Side-chain swaps in a minibinder against a YlbF family regulator

The target was a YlbF family regulator from an Anaerolineae bacterium, possibly just one domain of it. The site was a largely helical, hydrophobic surface, formed by the start of the chain and a stretch near its end, with charged and polar residues around it.

Target: MELTPEIKTAALDLVEAMKQDATIRRFLAAKEAVENDPQVSALETQLIELYQNLIARQQQGERLSEEEIQAFNSLRYQLRVHPLIAQRENALAQIKPYLAQISDEISYALGIDYTTLADAQCSGGCA

Starting binder, 69 residues in three helices: FPFSLEKFYKKVAEIAKKFGGSTFAEPALKLILDIAEYLEENIDPNSENYEEEVADYFDKVIDWIFKAL

A model of the two together, with the target as the first chain:
Amino acid sequence: MELTPEIKTAALDLVEAMKQDATIRRFLAAKEAVENDPQVSALETQLIELYQNLIARQQQGERLSEEEIQAFNSLRYQLRVHPLIAQRENALAQIKPYLAQISDEISYALGIDYTTLADAQCSGGCA
Amino acid sequence: FPFSLEKFYKKVAEIAKKFGGSTFAEPALKLILDIAEYLEENIDPNSENYEEEVADYFDKVIDWIFKAL
């Protein structure tokens, strides 16, 4: 199912209101810092391209060399510990609980679980 | 499944309190209400895939929000 124009408009209104919140602004600033750093941006692009290359070659039956695997893991680790990447991921982790809490409250009010398939509340079916 | 506006507005007030009077609480609840109305009109609650279809649609909305941020 595709998003309706009405839902897209409501989501954009939410985004504009979220941009006024200090926690959201911290995430947006951290995201922008990553995007504007030419070294970090290049490393992320390089990791994505390397990953795609390795996966495509492996799917074709090619055995990847130890050197290629080590280069990929080194780059992935370098990005994972990079201060700008860590700052972005930490800021993102801080806003996720608010969204999950809203989803849980709405799911409870409607008697459905919007966020899980296997652990959905089993009204009528679990007895 | 039952839907009650009085019950829903009570939940809205609780969510707004948890956000500490956040300026985006009211738009968030409007968006979620619009999603719930769409899902109620377009997905059969007796479908075997009901929960999966709901989860998939909600994931698309979240993805749109993050892309717009």

The structures and binding outcomes here were all computed, with no measured affinities behind them. A script chose the swaps, always in the binder, and each mutant was built on and compared with the incumbent, the best design so far.

The first mutant combined F3V and E52W. F3 had packed on target L110, while E52 had no stable contact. Predicted binding was essentially unchanged. V3 rested on target A109 and W52 stayed off the target, suggesting that position 3 did not need a ring.

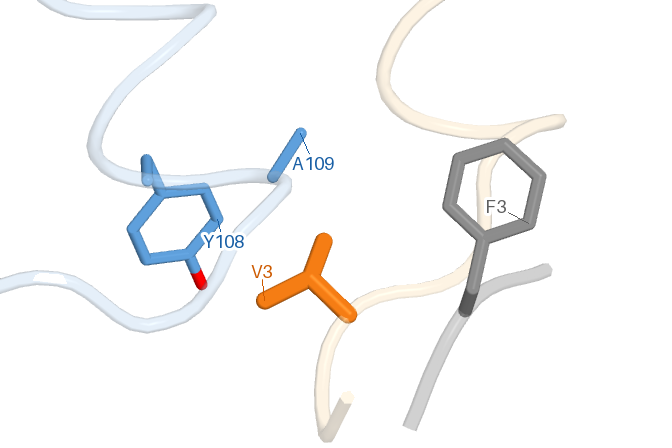
F3V near target Y108 and A109, with the old binder overlaid on the new pose, the old side chain gray, the new one orange and target residues blue. These views use one predicted model apiece and draw its polar contacts as dashes; the description keeps to bonds found in a majority of the models.

Next came F19Y, I35V, Y38K and E53T. On the target, F19 had touched Y98 and I102, I35 had touched I7, Y38 had covered M1, T4 and I7, and E53 had grazed M1. This mutant scored level with the incumbent. V35 and K38 kept the same partners, and Y19 hydrogen-bonded to target Q101. Lysine's long stem could apparently stand in for the ring at 38.

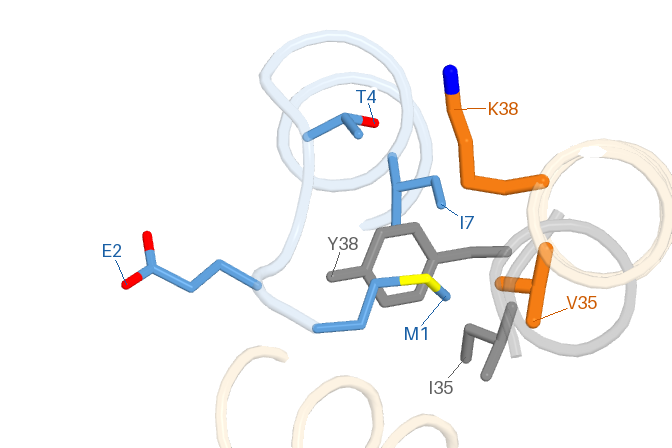
Y38K and I35V beside target M1, E2, T4 and I7.

A55F, Y57M, K60V and V61L all fell in helix 3. A55 had brushed target Y114, Y57 had packed on target M1, L3 and I7, and K60 and V61 had met target L3, with K60 also hydrogen-bonding to the target's M1 backbone. Predicted binding was weaker. No reliable pose emerged, so the cause stayed unclear.

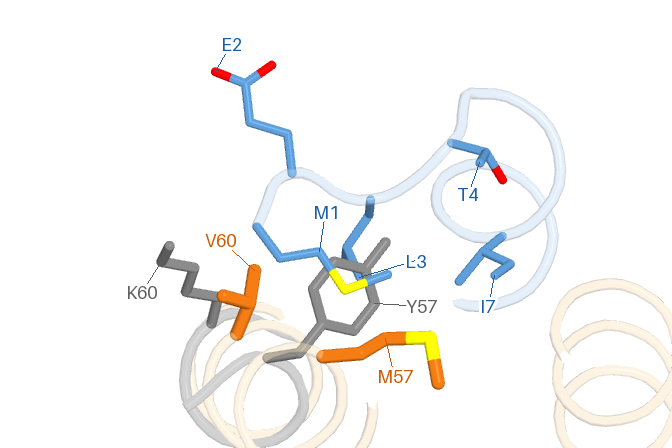
Y57M and K60V with target M1, L3 and I7.

E14K and L31F changed one residue without steady contacts and one that lay on target A10 and A11. The pair scored below the incumbent, and its placement was uncertain. A phenyl ring may have been too bulky against those alanines, though the charge reversal could also have mattered.

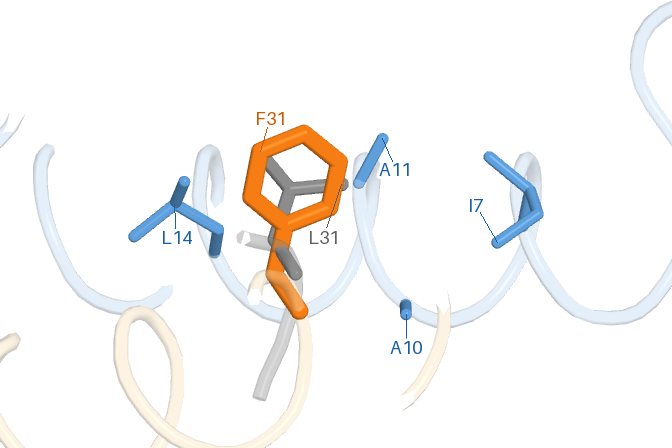
L31F near target I7, A10, A11 and L14.

Then came K18E, L39Y, E52F and I65V. K18 had touched target Q101 and formed a salt bridge with target E105, I65 had grazed target A11, L14, V15 and M18, and the other two had no regular partners. The prediction hardly moved. On the target, E18 hydrogen-bonded to Q101, Y39 reached L110 and V65 settled on A11. The salt bridge was either dispensable or compensated.

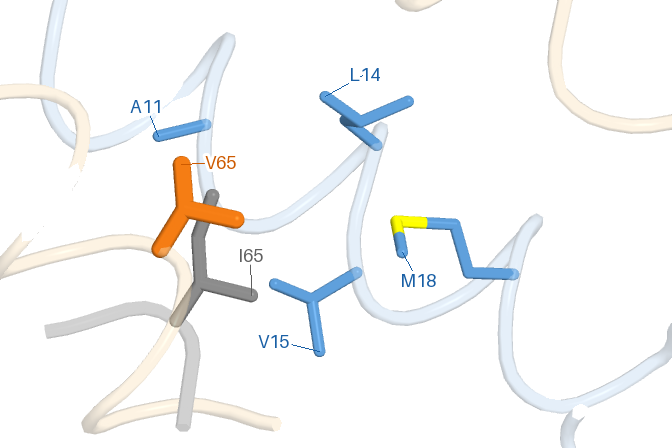
I65V beside target A11, L14, V15 and M18.

F19L, A28I, L31K and D34V followed. On the target, F19 had packed on Y98 and I102 and L31 on A10 and A11, while A28 had skimmed L14 and I102, and D34 had skimmed E6, I7 and A10. Weaker binding was predicted, with no dependable pose. Burying lysine's charge at 31 was a plausible cause, but was not tested alone.

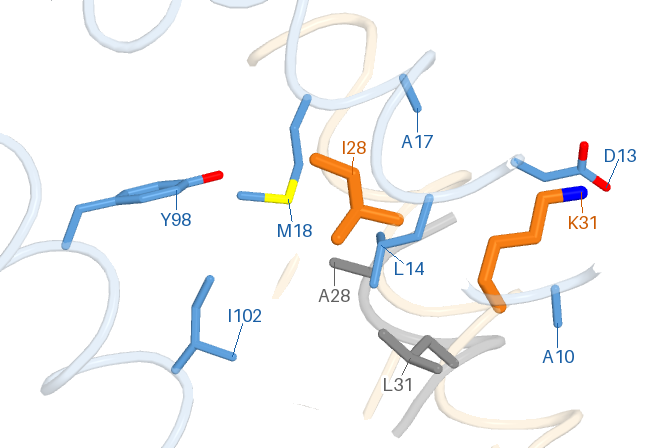
L31K and A28I with target A10, L14 and I102.

Another mutant carried F1I, Y57V, W64Y and A68L. F1 had been free of the target, Y57 had covered its M1, L3 and I7, W64 its L3 and K8, and A68 its V15. It scored about even. V57 only grazed target M1, but Y64 added target A11, and L68 added target L12 and a backbone hydrogen bond to target K19. Gains may have balanced losses.

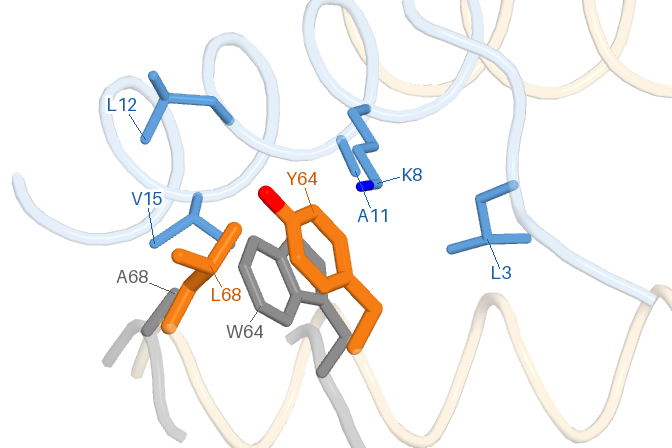
W64Y and A68L against target L3, K8, A11, L12 and V15.

F19M and F24Y replaced two rings, the first on target Y98 and I102, the second on target L14, A17, M18 and D21. Predicted binding held steady. M19 lost its contacts, while Y24 kept its partners and added target Y98, perhaps covering for it.

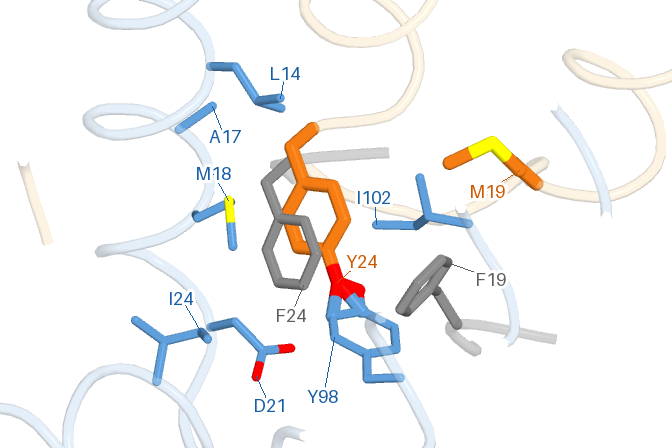
F24Y and F19M near target L14, A17, M18, D21 and Y98.

I32R and A36D put charges into helix 2. I32 had packed on target I102 and I106, and A36 had no lasting contact. The mutant scored far above the incumbent and replaced it. R32 still lay on target I106 and hydrogen-bonded to target S107, while D36 hydrogen-bonded to target Y114. These directional bonds may have helped fix the binder's orientation.

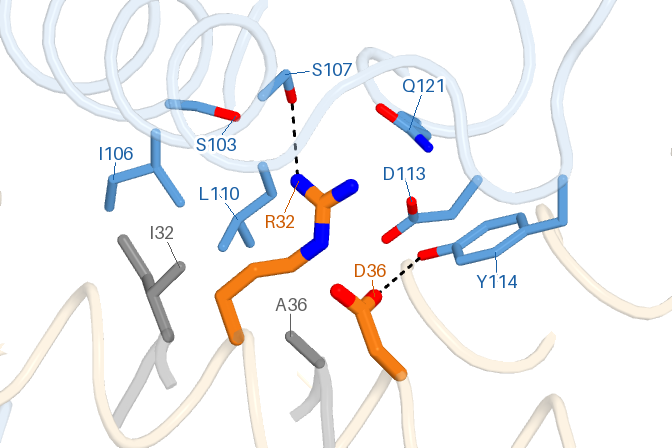
I32R and A36D with target I106, S107 and Y114.

On that background came P2R, K11R, I62M and the reversion R32I. P2 and I62 had lacked steady contacts, K11 had packed on target A109 and bonded to its backbone, and R32 had met target I106 and S107. Predicted binding was stronger, and all four were kept. The pose shifted: on the target, R11 formed a salt bridge with E105, I32 packed on I106, A109 and L110, M62 reached S103, and R2 grazed L110. Arginine at 32 was thus not essential. D36 remained, though its share of the earlier gain was never isolated.

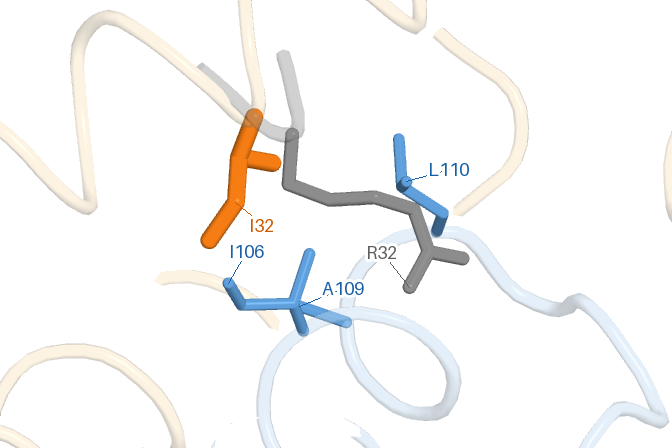
R32I with target I106, A109 and L110, the old binder overlaid on the new pose.

F3M, E14K, L31F and F66M were tried next. On the target, F3 had touched A109 and L110, E14 had grazed E105, L31 had covered I7, A10 and A11, and F66 had met L99. This one scored far below the incumbent and could not be placed reliably. E14K and L31F had now appeared together in two setbacks, casting suspicion on the pair without separating them.

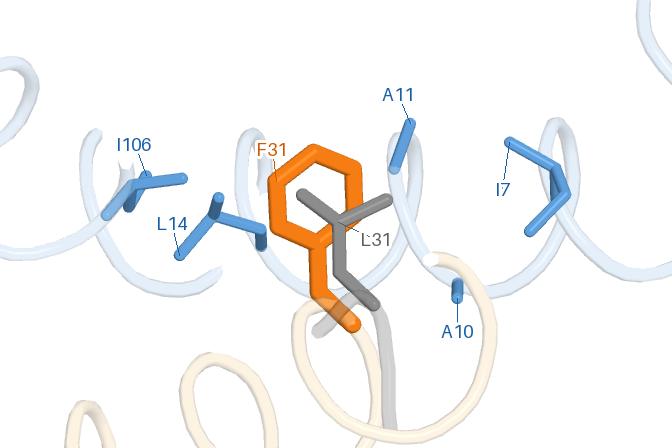
L31F among target I7, A10, A11, L14 and I106.

The next set was R2H, D34L, D36F and F66E. R2 and D36 had brushed target L110, D34 had brushed target E6, I7 and A10, and F66 had packed on target L99. Predicted binding was much weaker. F36 packed on target L110 and L34 stayed peripheral, but H2 and E66 made no stable contact, and R11 lost its salt bridge. Losing that bridge and the packing at 66 may have outweighed the new ring.

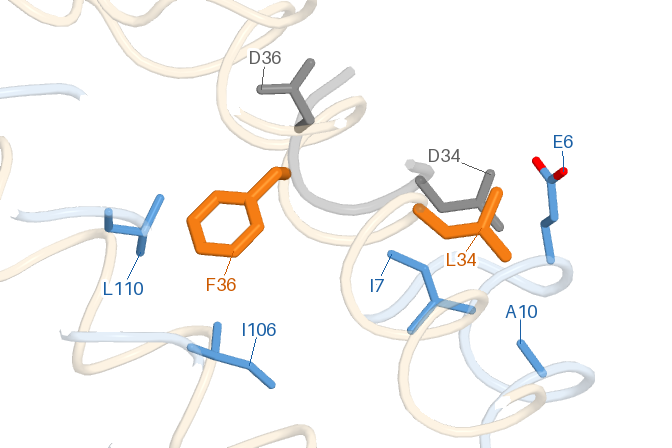
D34L and D36F near target E6, I7, A10 and L110.

F3E and F58H replaced one phenylalanine on target A109 and L110 and another spread over target S103, I106, S107, L110, I112 and Y114. The result fell far below the incumbent. E3 lost contact, and H58 hydrogen-bonded to both target serines but gave up target L110 and I112. Polar bonds seemed a poor trade for hydrophobic cover, though either swap could have been responsible.

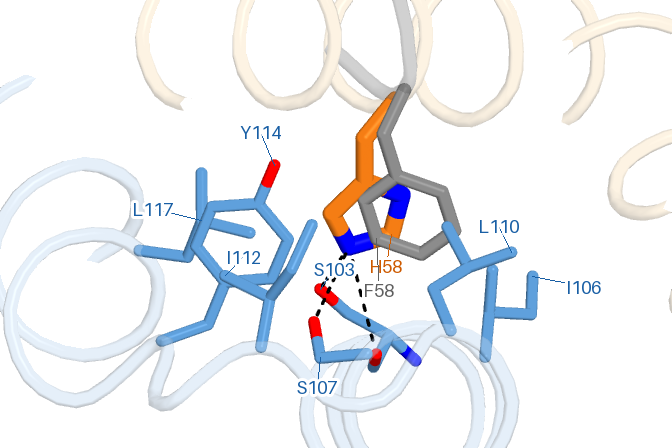
F58H with target S103, I106, S107, L110, I112 and Y114.

I15R and E53L altered a residue packed on target E105 and one grazing target M1. There was no real change in predicted binding. R15 formed a salt bridge with target E105, while L53 stayed marginal. With R11 already pairing that glutamate, another arginine may have had little to add.

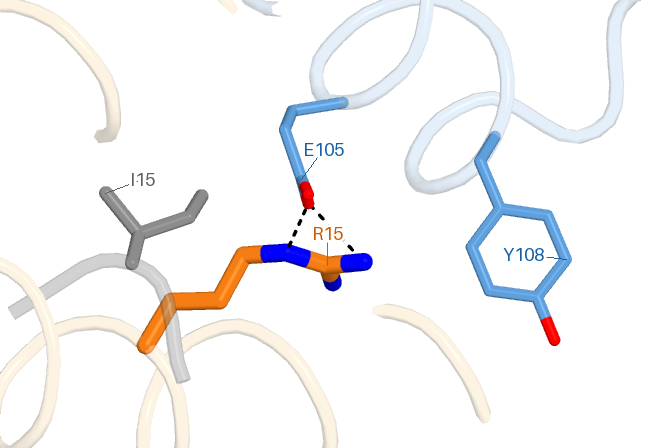
I15R beside target E105 and Y108, the old binder overlaid on the new pose.

F3V, I35Y, Y57V and M62L spanned all three helices. On the target, F3 had met A109 and L110, I35 had bridged I7 and L110, Y57 had covered M1, E2, L3 and I7, and M62 had touched S103. The mutant scored far lower, with no trustworthy pose. F3V and Y57V had been tolerated before the pose shifted, so crowding by Y35 was a reasonable but unproven explanation.

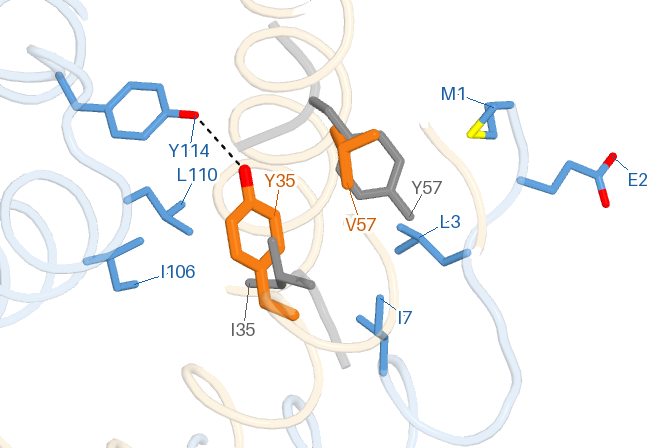
Y57V and I35Y near target M1, L3, I7 and L110.

Then came A28L, F58I, K60M and W64F. On the target, A28 had grazed L14, F58 had covered the patch around I106 and L110, K60 had touched L3, and W64 had packed on L3, K8 and L12. Stronger binding was predicted, making this the new incumbent. L28 bridged target L14 and I106, I58 held target I106, S107 and L110, M60 lay along target M1, E2 and L3, and F64 added target A11. Filling space at 28 while trimming two large side chains may have let the helices seat more closely.

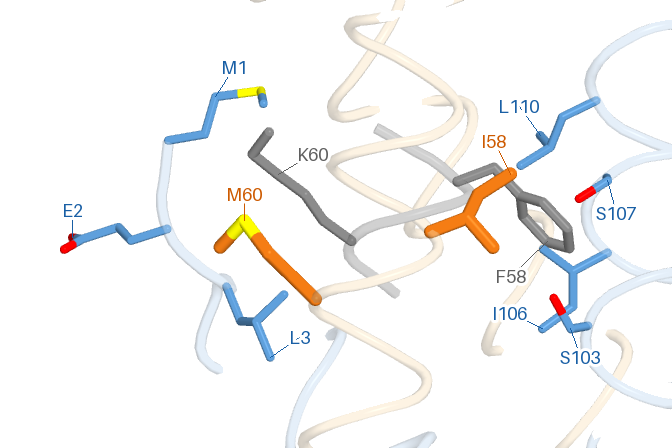
F58I and K60M with target M1, E2, L3, I106, S107 and L110.

F3L, R11N, L28M and M60L followed. On the target, F3 had touched A118, R11 had paired with E105, L28 had bridged L14 and I106, and M60 had covered M1, E2 and L3. The mutant and incumbent scored alike. Binder L3 lost contact, N11 hydrogen-bonded to target E105, M28 moved to target I102 and E105, and L60 kept target E2 and L3. A neutral hydrogen bond apparently sufficed at 11.

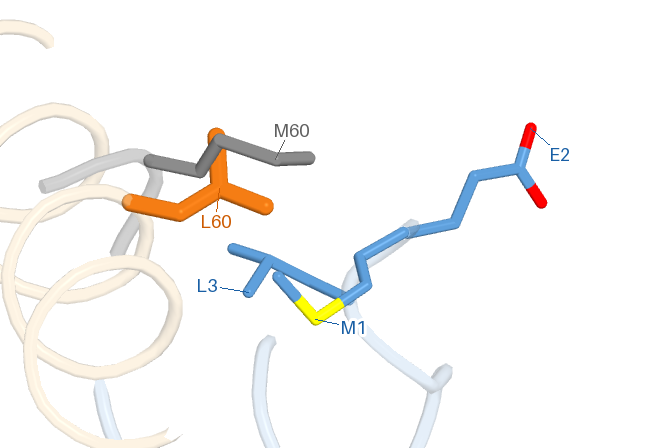
M60L beside target M1, E2 and L3.

R11F, L31I, I58Q and F66Y changed the partners of target E105, of target I7, A10 and A11, of target I106, S107 and L110, and of target L92, respectively. Predicted binding weakened. F11 could only pack on target E105, I31 traded target I7 for L14, and Y66 moved to target L99. Q58 hydrogen-bonded to target S107 but left L110, echoing H58 and again suggesting that 58 preferred a nonpolar side chain.

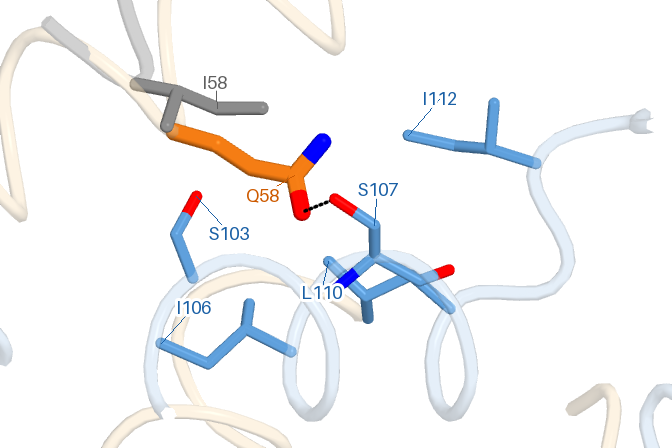
I58Q with target S103, I106, S107 and L110.

F19L and E53Q changed a ring on target Y98 and a residue skimming target M1. The outcome was effectively a tie. Both replacements kept those contacts, so position 19 did not appear to need an aromatic.

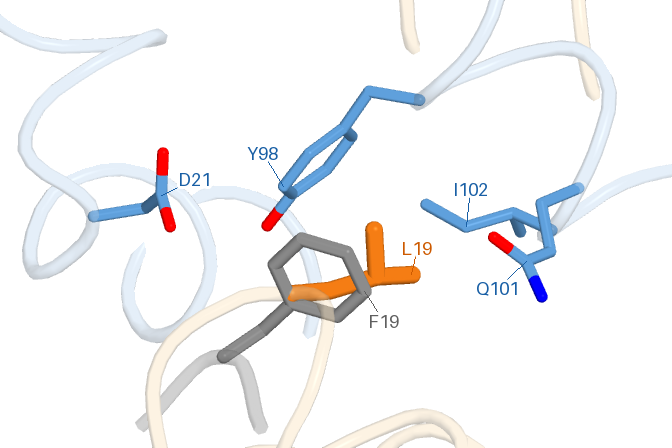
F19L near target Y98, Q101 and I102.

The best design overall was the mutant that introduced A28L, F58I, K60M and W64F, and it also carried P2R, K11R, A36D and I62M. It scored far above the start, with a confidently predicted interface.

Final binder: FRFSLEKFYKRVAEIAKKFGGSTFAEPLLKLILDIDEYLEENIDPNSENYEEEVADYIDMVMDFIFKAL

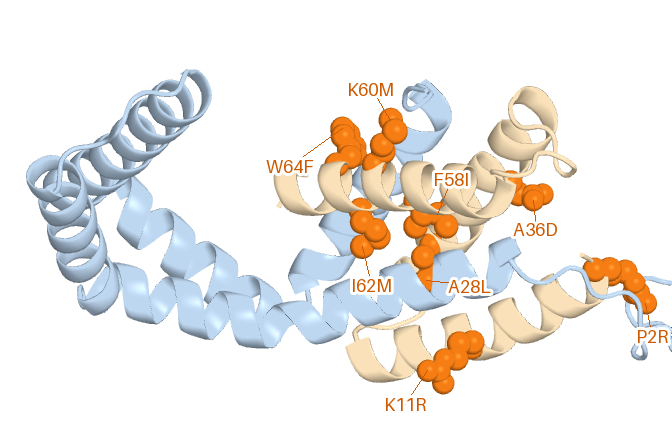
The final complex, with the target pale blue, the binder pale orange and side chains that differ from the start as orange spheres.

For this target, the predictions favored a hydrophobic face built from helices 2 and 3. Binder L28, L31, I32, I35 and I58 supplied medium aliphatic side chains against target I7, A10, A11, L14, I106 and L110. An aromatic at binder 24 covered target L14, A17 and M18, while binder Y57, M60 and F64 surrounded target L3, and binder M62, I65 and F66 extended the nonpolar surface. At the rim, the favored designs kept aspartate at binder 36 and offered target E105 a hydrogen-bond donor from binder 11. Positions 19, 52 and 53 were forgiving.

The predictions argued against replacing L31, putting a bulky ring at 35, making 58 polar, or placing glutamate at 3 or 66. Each of those swaps came with others, so they remained cautions about combinations more than rules for single residues.